The target is the Sphingobacteriaceae UPF0102 protein B0I21_1023: MAKHLDDGKRGEAMAADFLRSQGYKIVTTNWRDRYCEVDIIAKDGGTLVFVEVKARTSIHYGTPETFVDGRKQALLIRAADTYLALSNHEGEIRFDIVSVYLGQEHQIELIKDAFWSN

The starting binder is a nanobody (VHH): EVQLVESGGGLVQPGGSLTLSCAASGFTLIPLVTAWYRQAPGKKRELVAGIFRAGGIKYADSVKGRFTISRDNAKNSVYLQMNSLRAEDTAVYYCAAAEEFTGPNEGGMDYWGQGTLVTVSS

Predicted structure:
Amino acid sequence: MAKHLDDGKRGEAMAADFLRSQGYKIVTTNWRDRYCEVDIIAKDGGTLVFVEVKARTSIHYGTPETFVDGRKQALLIRAADTYLALSNHEGEIRFDIVSVYLGQEHQIELIKDAFWSN
Amino acid sequence: EVQLVESGGGLVQPGGSLTLSCAASGFTLIPLVTAWYRQAPGKKRELVAGIFRAGGIKYADSVKGRFTISRDNAKNSVYLQMNSLRAEDTAVYYCAAAEEFTGPNEGGMDYWGQGTLVTVSS
Repeated sequence: MAKHLDDGKRGEAMAADFLRSQGYKIVTTNWRDRYCEVDIIAKDGGTLVFVEVKARTSIHYGTPETFVDGRKQALLIRAADTYLALSNHEGEIRFDIVSVYLGQEHQIELIKDAFWSN
Repeated sequence: EVQLVESGGGLVQPGGSLTLSCAASGFTLIPLVTAWYRQAPGKKRELVAGIFRAGGIKYADSVKGRFTISRDNAKNSVYLQMNSLRAEDTAVYYCAAAEEFTGPNEGGMDYWGQGTLVTVSS
């Protein structure tokens, strides 16, 4: 139980550091507003990016990293729309996934535009 | 009755420009998500561009930098400015609206227009 919480925090920190190394500017982490959550909000150039972090520690939990299921996509899109209303950003937005395998050697995968890449 | 009506389609040469318009009647586009989709022969309908309720914009990679989506609330209309047109942009273009974007699939849209044909040919 405590180990899983630590793994989530480590995964998110690793994802943020990785995104910085890729040229992103981190706006905030663990953003919340009522029932909305976004793991990382960042900028990639002029594009506002909402990032979902998937962190895993064991091959027992290793499922193929593919697309986020439809309900989770809808939740993140709804959270983004809430953030947009509060931030007055009127430009381009994007949704990225960062997969972090904590039990595997330096495995971080970034999927840009994960929901709309056909 | 609730309707979305597209206009502005037509024949244009490669490198040309075209502006599509979509007017809503029987309801207001605010505060809806509005989007343009297109369907080329033998292909699935795909998102071209969308505007979230709060004004965030999403473009398909294939049109980024060439197309611009906009909304005029006073005219209850949404537009798609298409520049630097290519043969692969040939498709029927559809205006769509919904209370919220729930994913990339067209199945999340509540309202659809009839479509307007854009043909890019020499």

The site comprises helical target residues from Ala74 to Ala85, a loop from His89 to Glu92 leading into the strand residue Ile93, and the C-terminal loop bearing Asp113 and Trp116. Numbering is sequential along each chain and follows no antibody scheme. All structures and binding effects described here are computed predictions, not measurements. Each variant carries one binder mutation relative to the parent sequence, meaning the best design up to that point.

The first variant has tyrosine in place of Phe101, a CDR3 residue that rests against target Trp116. This variant is predicted to gain affinity and becomes the parent sequence. Tyr101 hydrogen-bonds to target Gln73 and lies against Gln73, Ala74 and Ile77, while binder Phe52 picks up a contact with Trp116. The hydroxyl may help the ring settle on this partly polar surface.

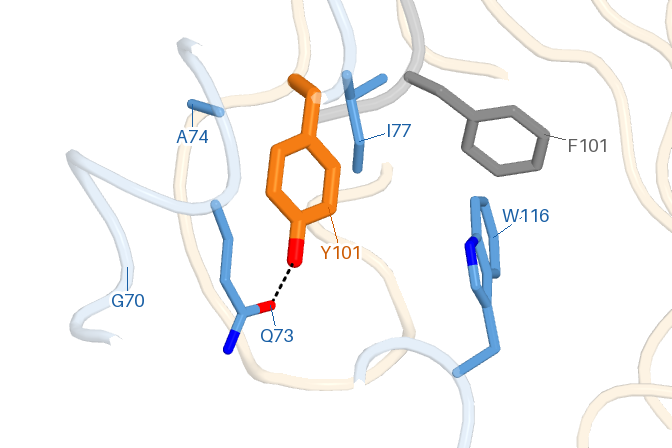
Tyrosine (orange) in place of binder Phe101 (gray), with target Gly70, Gln73, Ala74, Ile77 and Trp116 in blue. In every panel, a dashed line is a polar contact in that particular model; the text goes by what most predictions agree on, which may be fewer bonds.

Also in CDR3, isoleucine is tried in place of Gly107, which only grazes target Trp116. Relative to the parent sequence, the variant is expected to bind worse. Ile107 finds no lasting partner, so it may restrict the loop and expose a hydrophobic group for no return.

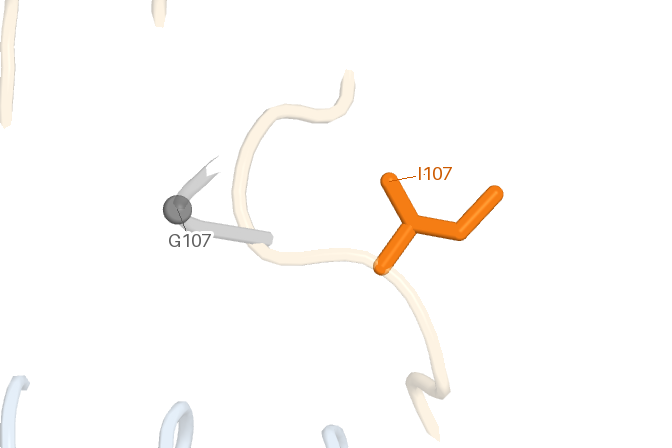
Isoleucine in place of binder Gly107, with the parent overlaid on the new pose.

In CDR2, methionine is put in place of Ala54, which touches target Leu84 and Ala85 and forms a backbone hydrogen bond with Asp81. The mutation pushes predicted binding downward. Met54 keeps these contacts and also presses on Asp81, suggesting that a long side chain crowds the helix.

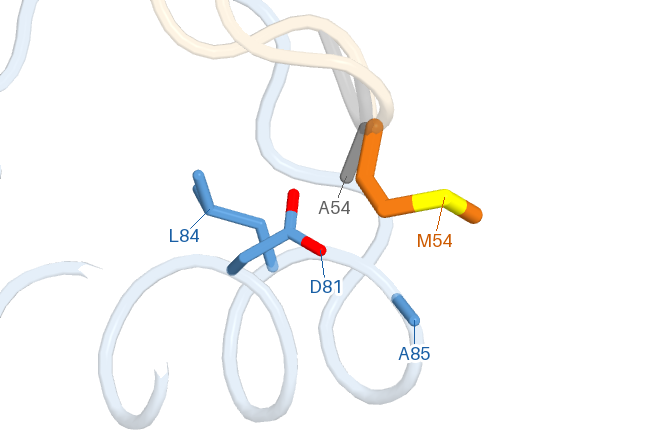
Methionine in place of binder Ala54, beside target Asp81, Leu84 and Ala85.

Another variant has aspartate in place of Gly107, the CDR3 residue at the fringe of target Trp116. With this mutation, computed binding comes out about equal to that of the parent sequence, which is retained. Asp107 makes no stable target contact, and probably tolerates solvent better than isoleucine does.

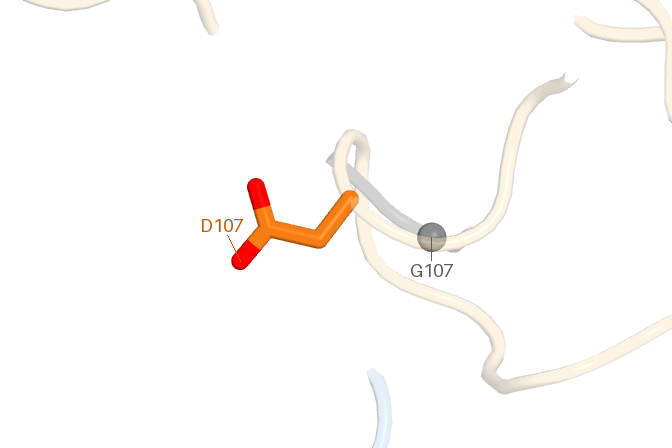
Aspartate in place of binder Gly107, with the parent overlaid on the new pose.

Phenylalanine is introduced in place of Ile57, whose CDR2 backbone hydrogen-bonds to the backbones of target Gly91 and Ile93. Variant and parent are predicted to be roughly equivalent, and isoleucine stays. The backbone pairing persists and the ring lies along target Glu90, Gly91 and Glu92, but the added contact brings no evident benefit.

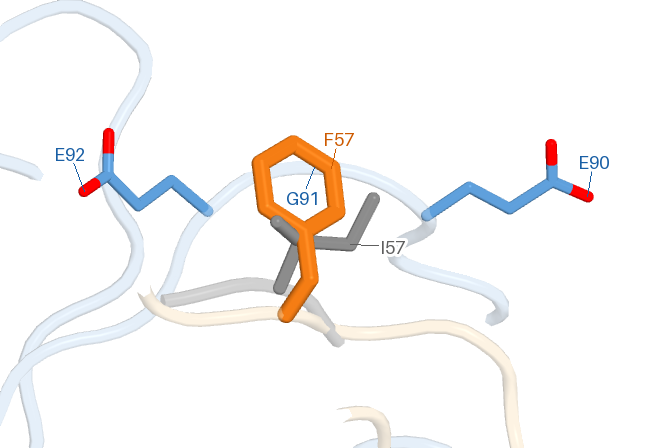
Phenylalanine in place of binder Ile57, beside target Glu90, Gly91 and Glu92.

The next variant has histidine in place of Gly56, a CDR2 residue in marginal contact with target Leu84, His89, Gly91 and Ile93. It is predicted to lose a great deal of affinity, and no reliable bound arrangement emerges. There may be no room for a side chain, or the turn may need backbone angles that favor glycine.

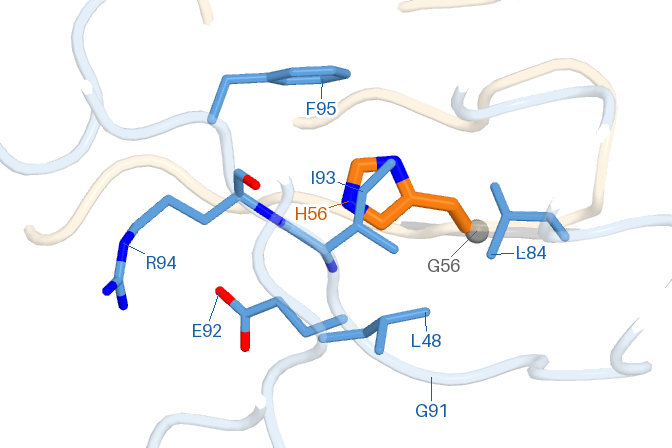
Histidine in place of binder Gly56, overlaid on the parent pose near target residues including Leu84, Gly91 and Ile93.

Leucine is tried in place of Phe52, which extends from CDR2 to target Ile77, Leu84, Ile93, Phe95 and Trp116. Relative to the parent sequence, this variant is expected to bind better, and it is carried forward. Leu52 contacts target Ile77, Asp81, Ile93 and Trp116, while binder Tyr37 and Tyr59 now reach target Asn118 and Glu92, respectively. A smaller side chain that remains hydrophobic may let the surrounding surfaces fit together more closely.

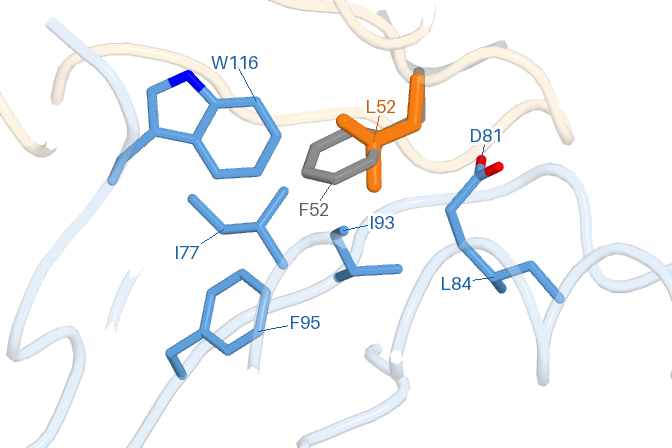
Leucine in place of binder Phe52, among target Ile77, Asp81, Leu84, Ile93, Phe95 and Trp116.

On this parent, leucine is put in place of Gly56, which lightly brushes target Leu84, Gly91 and Ile93. The mutation drives predicted binding sharply downward, and the binder cannot be placed with confidence. Because a hydrophobic residue fares as histidine does, the likely obstacle is bulk or backbone geometry.

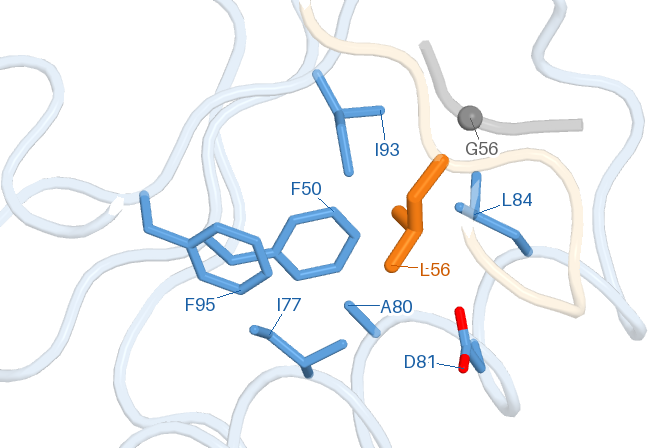
Leucine in place of binder Gly56, with target residues including Ile77, Leu84, Ile93 and Phe95.

Asparagine is introduced in place of Leu52, which sits against target Ile77, Asp81, Ile93 and Trp116. With asparagine, modelled binding comes out far weaker than for the parent sequence, and no dependable complex is obtained. The two residues are similar in size, which points to the cost of burying a polar amide in a largely hydrophobic patch.

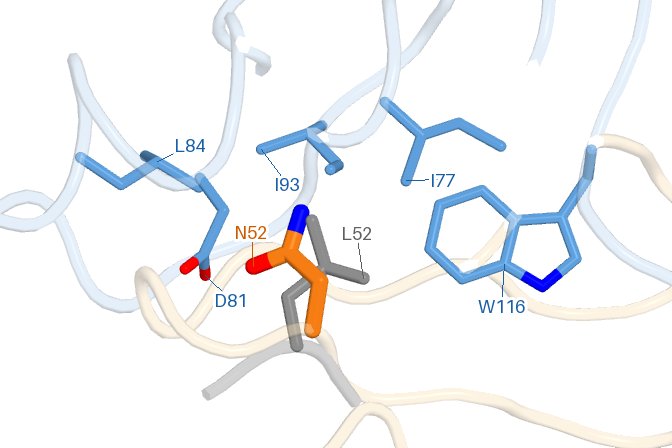
Asparagine in place of binder Leu52, overlaid on the parent pose near target Ile77, Asp81, Leu84, Ile93 and Trp116.

In CDR3, aspartate is tried in place of Tyr101, which in the current parent only skims target Ala74. The computed comparison ranks the variant below its parent. Asp101 lies against target Asp81, the binder shifts, and the backbone hydrogen bond from binder Arg53 to Asp81 is lost. Repulsion between the two carboxylates is a plausible cause.

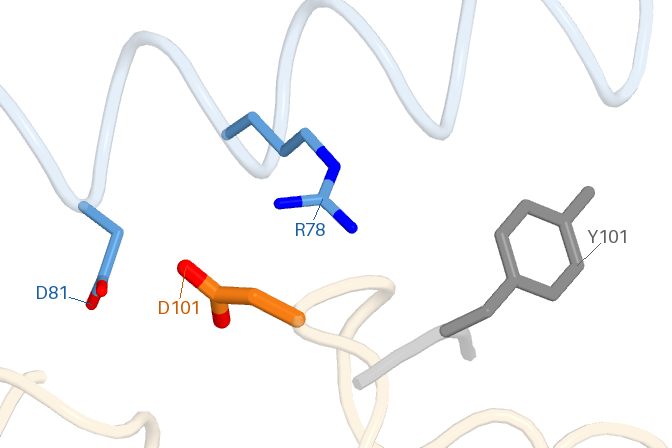
Aspartate in place of binder Tyr101, with the parent overlaid on the new pose near target Arg78 and Asp81.

Arginine in place of Tyr101 alters the same light contact with target Ala74. This variant is predicted to keep about the same affinity, and tyrosine is retained. Arg101 only brushes target Ala74 and Arg78. The position may accept a long, polar-tipped side chain even without an aromatic ring.

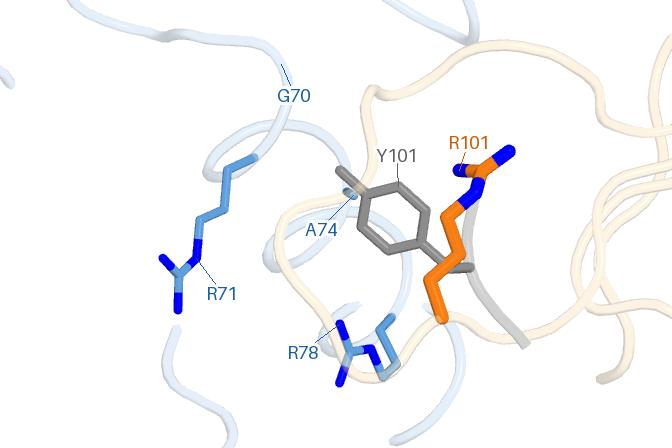
Arginine in place of binder Tyr101, near target Gly70, Arg71, Ala74 and Arg78.

Valine is put in place of Ala54, again adjoining target Leu84 and Ala85 with a backbone bond to Asp81. Relative to the parent sequence, the variant is expected to bind far worse. Like methionine, valine keeps these contacts and adds packing against Asp81, but binder Tyr37 loses target Asn118 and binder Pro104 loses target Gly70 and Gln73. Branching so near the backbone may wedge the surfaces apart.

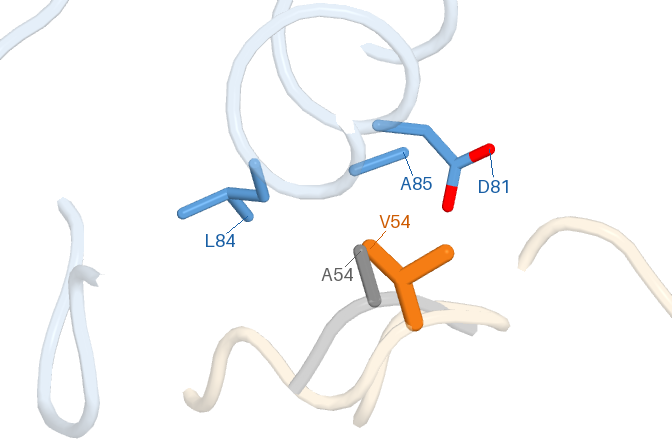
Valine in place of binder Ala54, beside target Asp81, Leu84 and Ala85.

Phenylalanine in place of Tyr101, at the edge of target Ala74, restores the starting residue. The reversion moves predicted binding downward. Phe101 meets target Ile77 and Trp116, the binder shifts, and its Leu52 loses Trp116. As in the first variant, the hydroxyl appears useful, perhaps because it keeps the ring from competing with position 52 for Trp116.

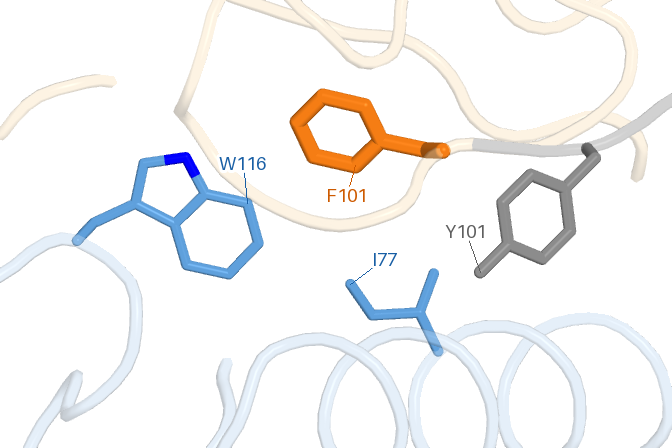
Phenylalanine in place of binder Tyr101, with the parent overlaid on the new pose near target Ile77 and Trp116.

In CDR2, serine is introduced in place of Gly55, which scarcely reaches target Glu90 and Gly91. With serine, computed binding comes out about level with the parent sequence, and glycine stays. Ser55 only grazes Gly91, so there seems to be room for a small side chain but little for it to gain.

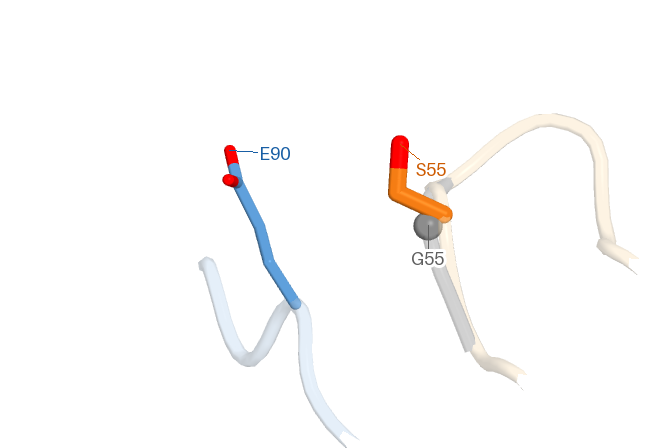
Serine in place of binder Gly55, near target Glu90.

Histidine is tried in place of Arg53, a CDR2 residue that leans on target Asp81 and forms a backbone hydrogen bond with it. The prediction rates variant and parent about alike, and the mutation is not adopted. His53 keeps the bond without the packing, suggesting that the backbone matters more here than the side chain.

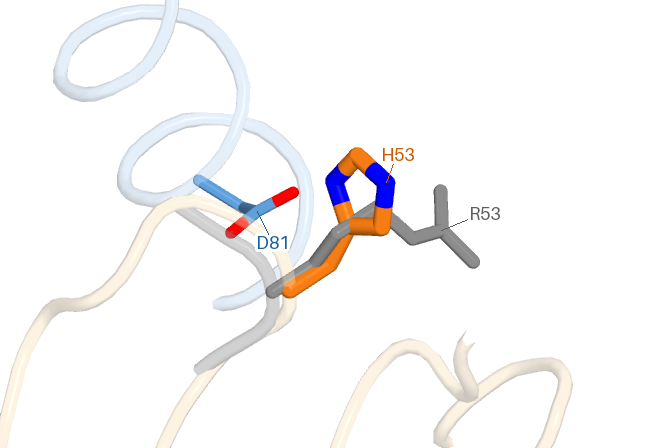
Histidine in place of binder Arg53, beside target Asp81.

Aspartate is put in place of Leu52, amid target Ile77, Asp81, Ile93 and Trp116. The variant is predicted to suffer a large loss of affinity, and its placement on the target is uncertain. This agrees with the asparagine result: a polar group is probably costly to bury here, and a carboxylate may also be repelled by Asp81.

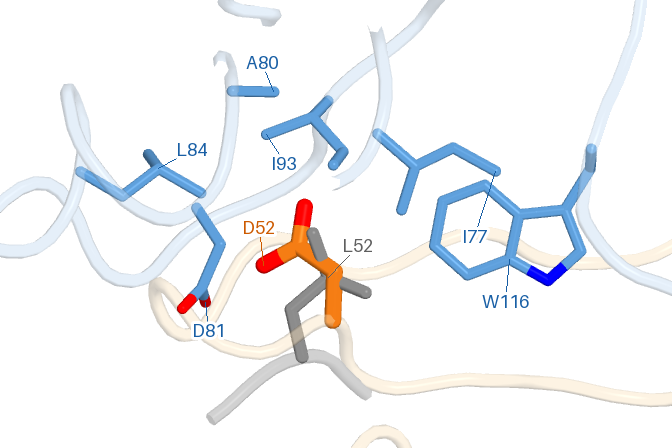
Aspartate in place of binder Leu52, overlaid on the parent pose near target residues including Ile77, Asp81, Ile93 and Trp116.

Another variant has isoleucine in place of Glu106, a CDR3 residue with no persistent target contact. The mutation lowers predicted binding. Ile106 just reaches target Asn118, while binder Tyr37 loses that residue and binder Pro104 loses target Gly70. As at position 107, a hydrophobic side chain with little to cover may unsettle the loop.

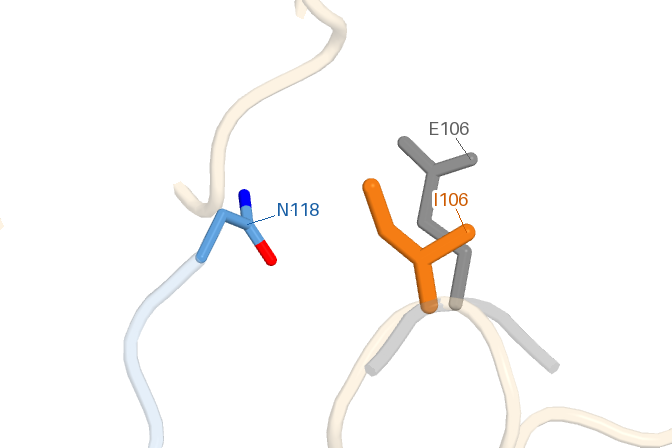
Isoleucine in place of binder Glu106, near target Asn118.

Tyrosine is introduced in place of Ile57, the backbone partner of target Gly91 and Ile93. Relative to the parent sequence, the variant is expected to bind better, and it becomes the new parent. Tyr57 preserves the pairing and covers target Glu90, Gly91 and Glu92. Phenylalanine makes the same contacts without benefit, so contacts alone do not explain the gain. The hydroxyl may suit this acidic loop, although the two rings are tested on different parents.

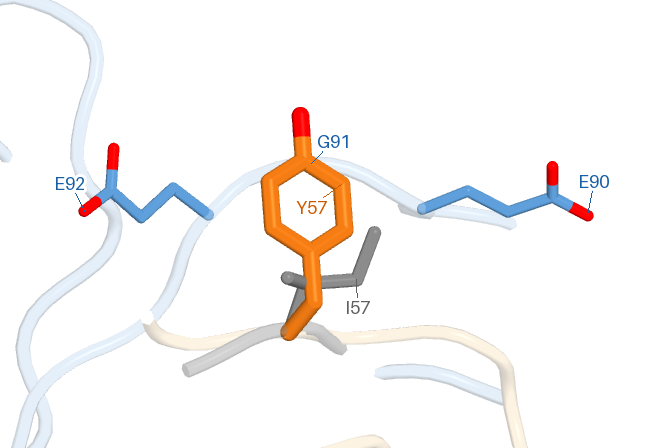
Tyrosine in place of binder Ile57, beside target Glu90, Gly91 and Glu92.

Valine is tried in place of Lys58, a CDR2 residue that forms a salt bridge with target Asp113 and lies against Trp116. The mutation sends predicted binding steeply downward. Val58 touches target Ile93 and Trp116, but the salt bridge is gone and the binder shifts. The charge pair probably anchors the binder in a way that hydrophobic contact does not replace.

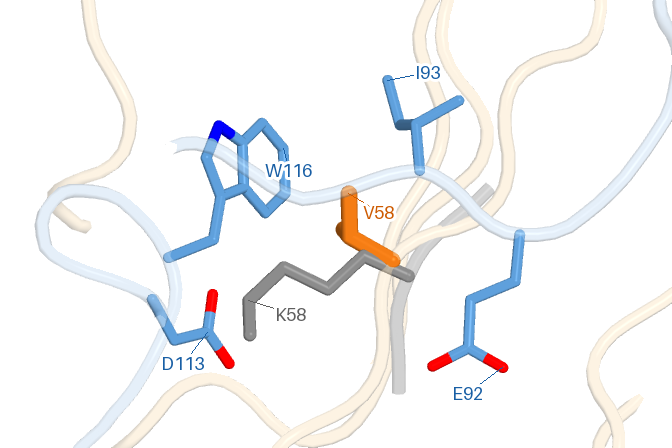
Valine in place of binder Lys58, with target Glu92, Ile93, Asp113 and Trp116.

The best design overall has leucine in place of Phe52, tyrosine in place of Ile57 and tyrosine in place of Phe101. It is predicted to bind far better than the starting nanobody, and its interface is modelled with confidence.

Its sequence is: EVQLVESGGGLVQPGGSLTLSCAASGFTLIPLVTAWYRQAPGKKRELVAGILRAGGYKYADSVKGRFTISRDNAKNSVYLQMNSLRAEDTAVYYCAAAEEYTGPNEGGMDYWGQGTLVTVSS

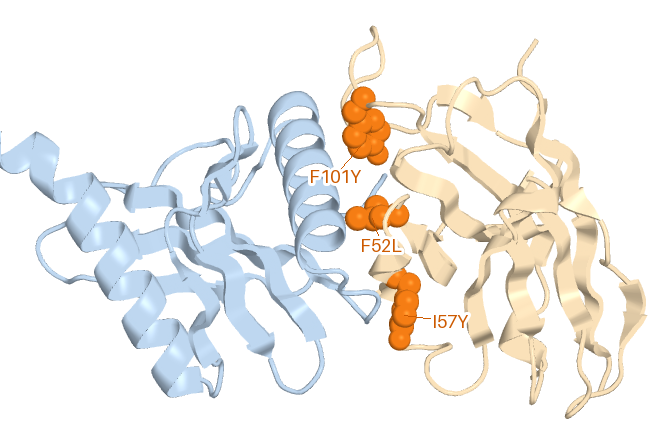
The final complex, with the target in pale blue, the binder in pale orange and the side chains that differ from the start as orange spheres.

For this target, the predictions favor an interface carried mainly by CDR2. Binder position 52 does best with a medium-sized hydrophobic side chain, leucine, against target Ile93 and Trp116. Binder residues 53 and 54 form backbone hydrogen bonds with target Asp81, and residue 57 pairs with the backbones of target Gly91 and Ile93, with tyrosine its preferred side chain. Binder Lys58 and Lys64 form salt bridges with target Asp113 and Glu92, respectively, although only Lys58 is probed by mutation. In CDR3, tyrosine is favored at position 101, beside target Ala74 and Ile77, and arginine is tolerated.

The predictions argue against polar or acidic residues at binder position 52, side chains larger than alanine at 54, bulky replacements for Gly56, and giving up the Lys58 salt bridge. They also disfavor aspartate or phenylalanine at 101, and hydrophobic side chains such as isoleucine at 106 and 107, where the target offers little surface to cover.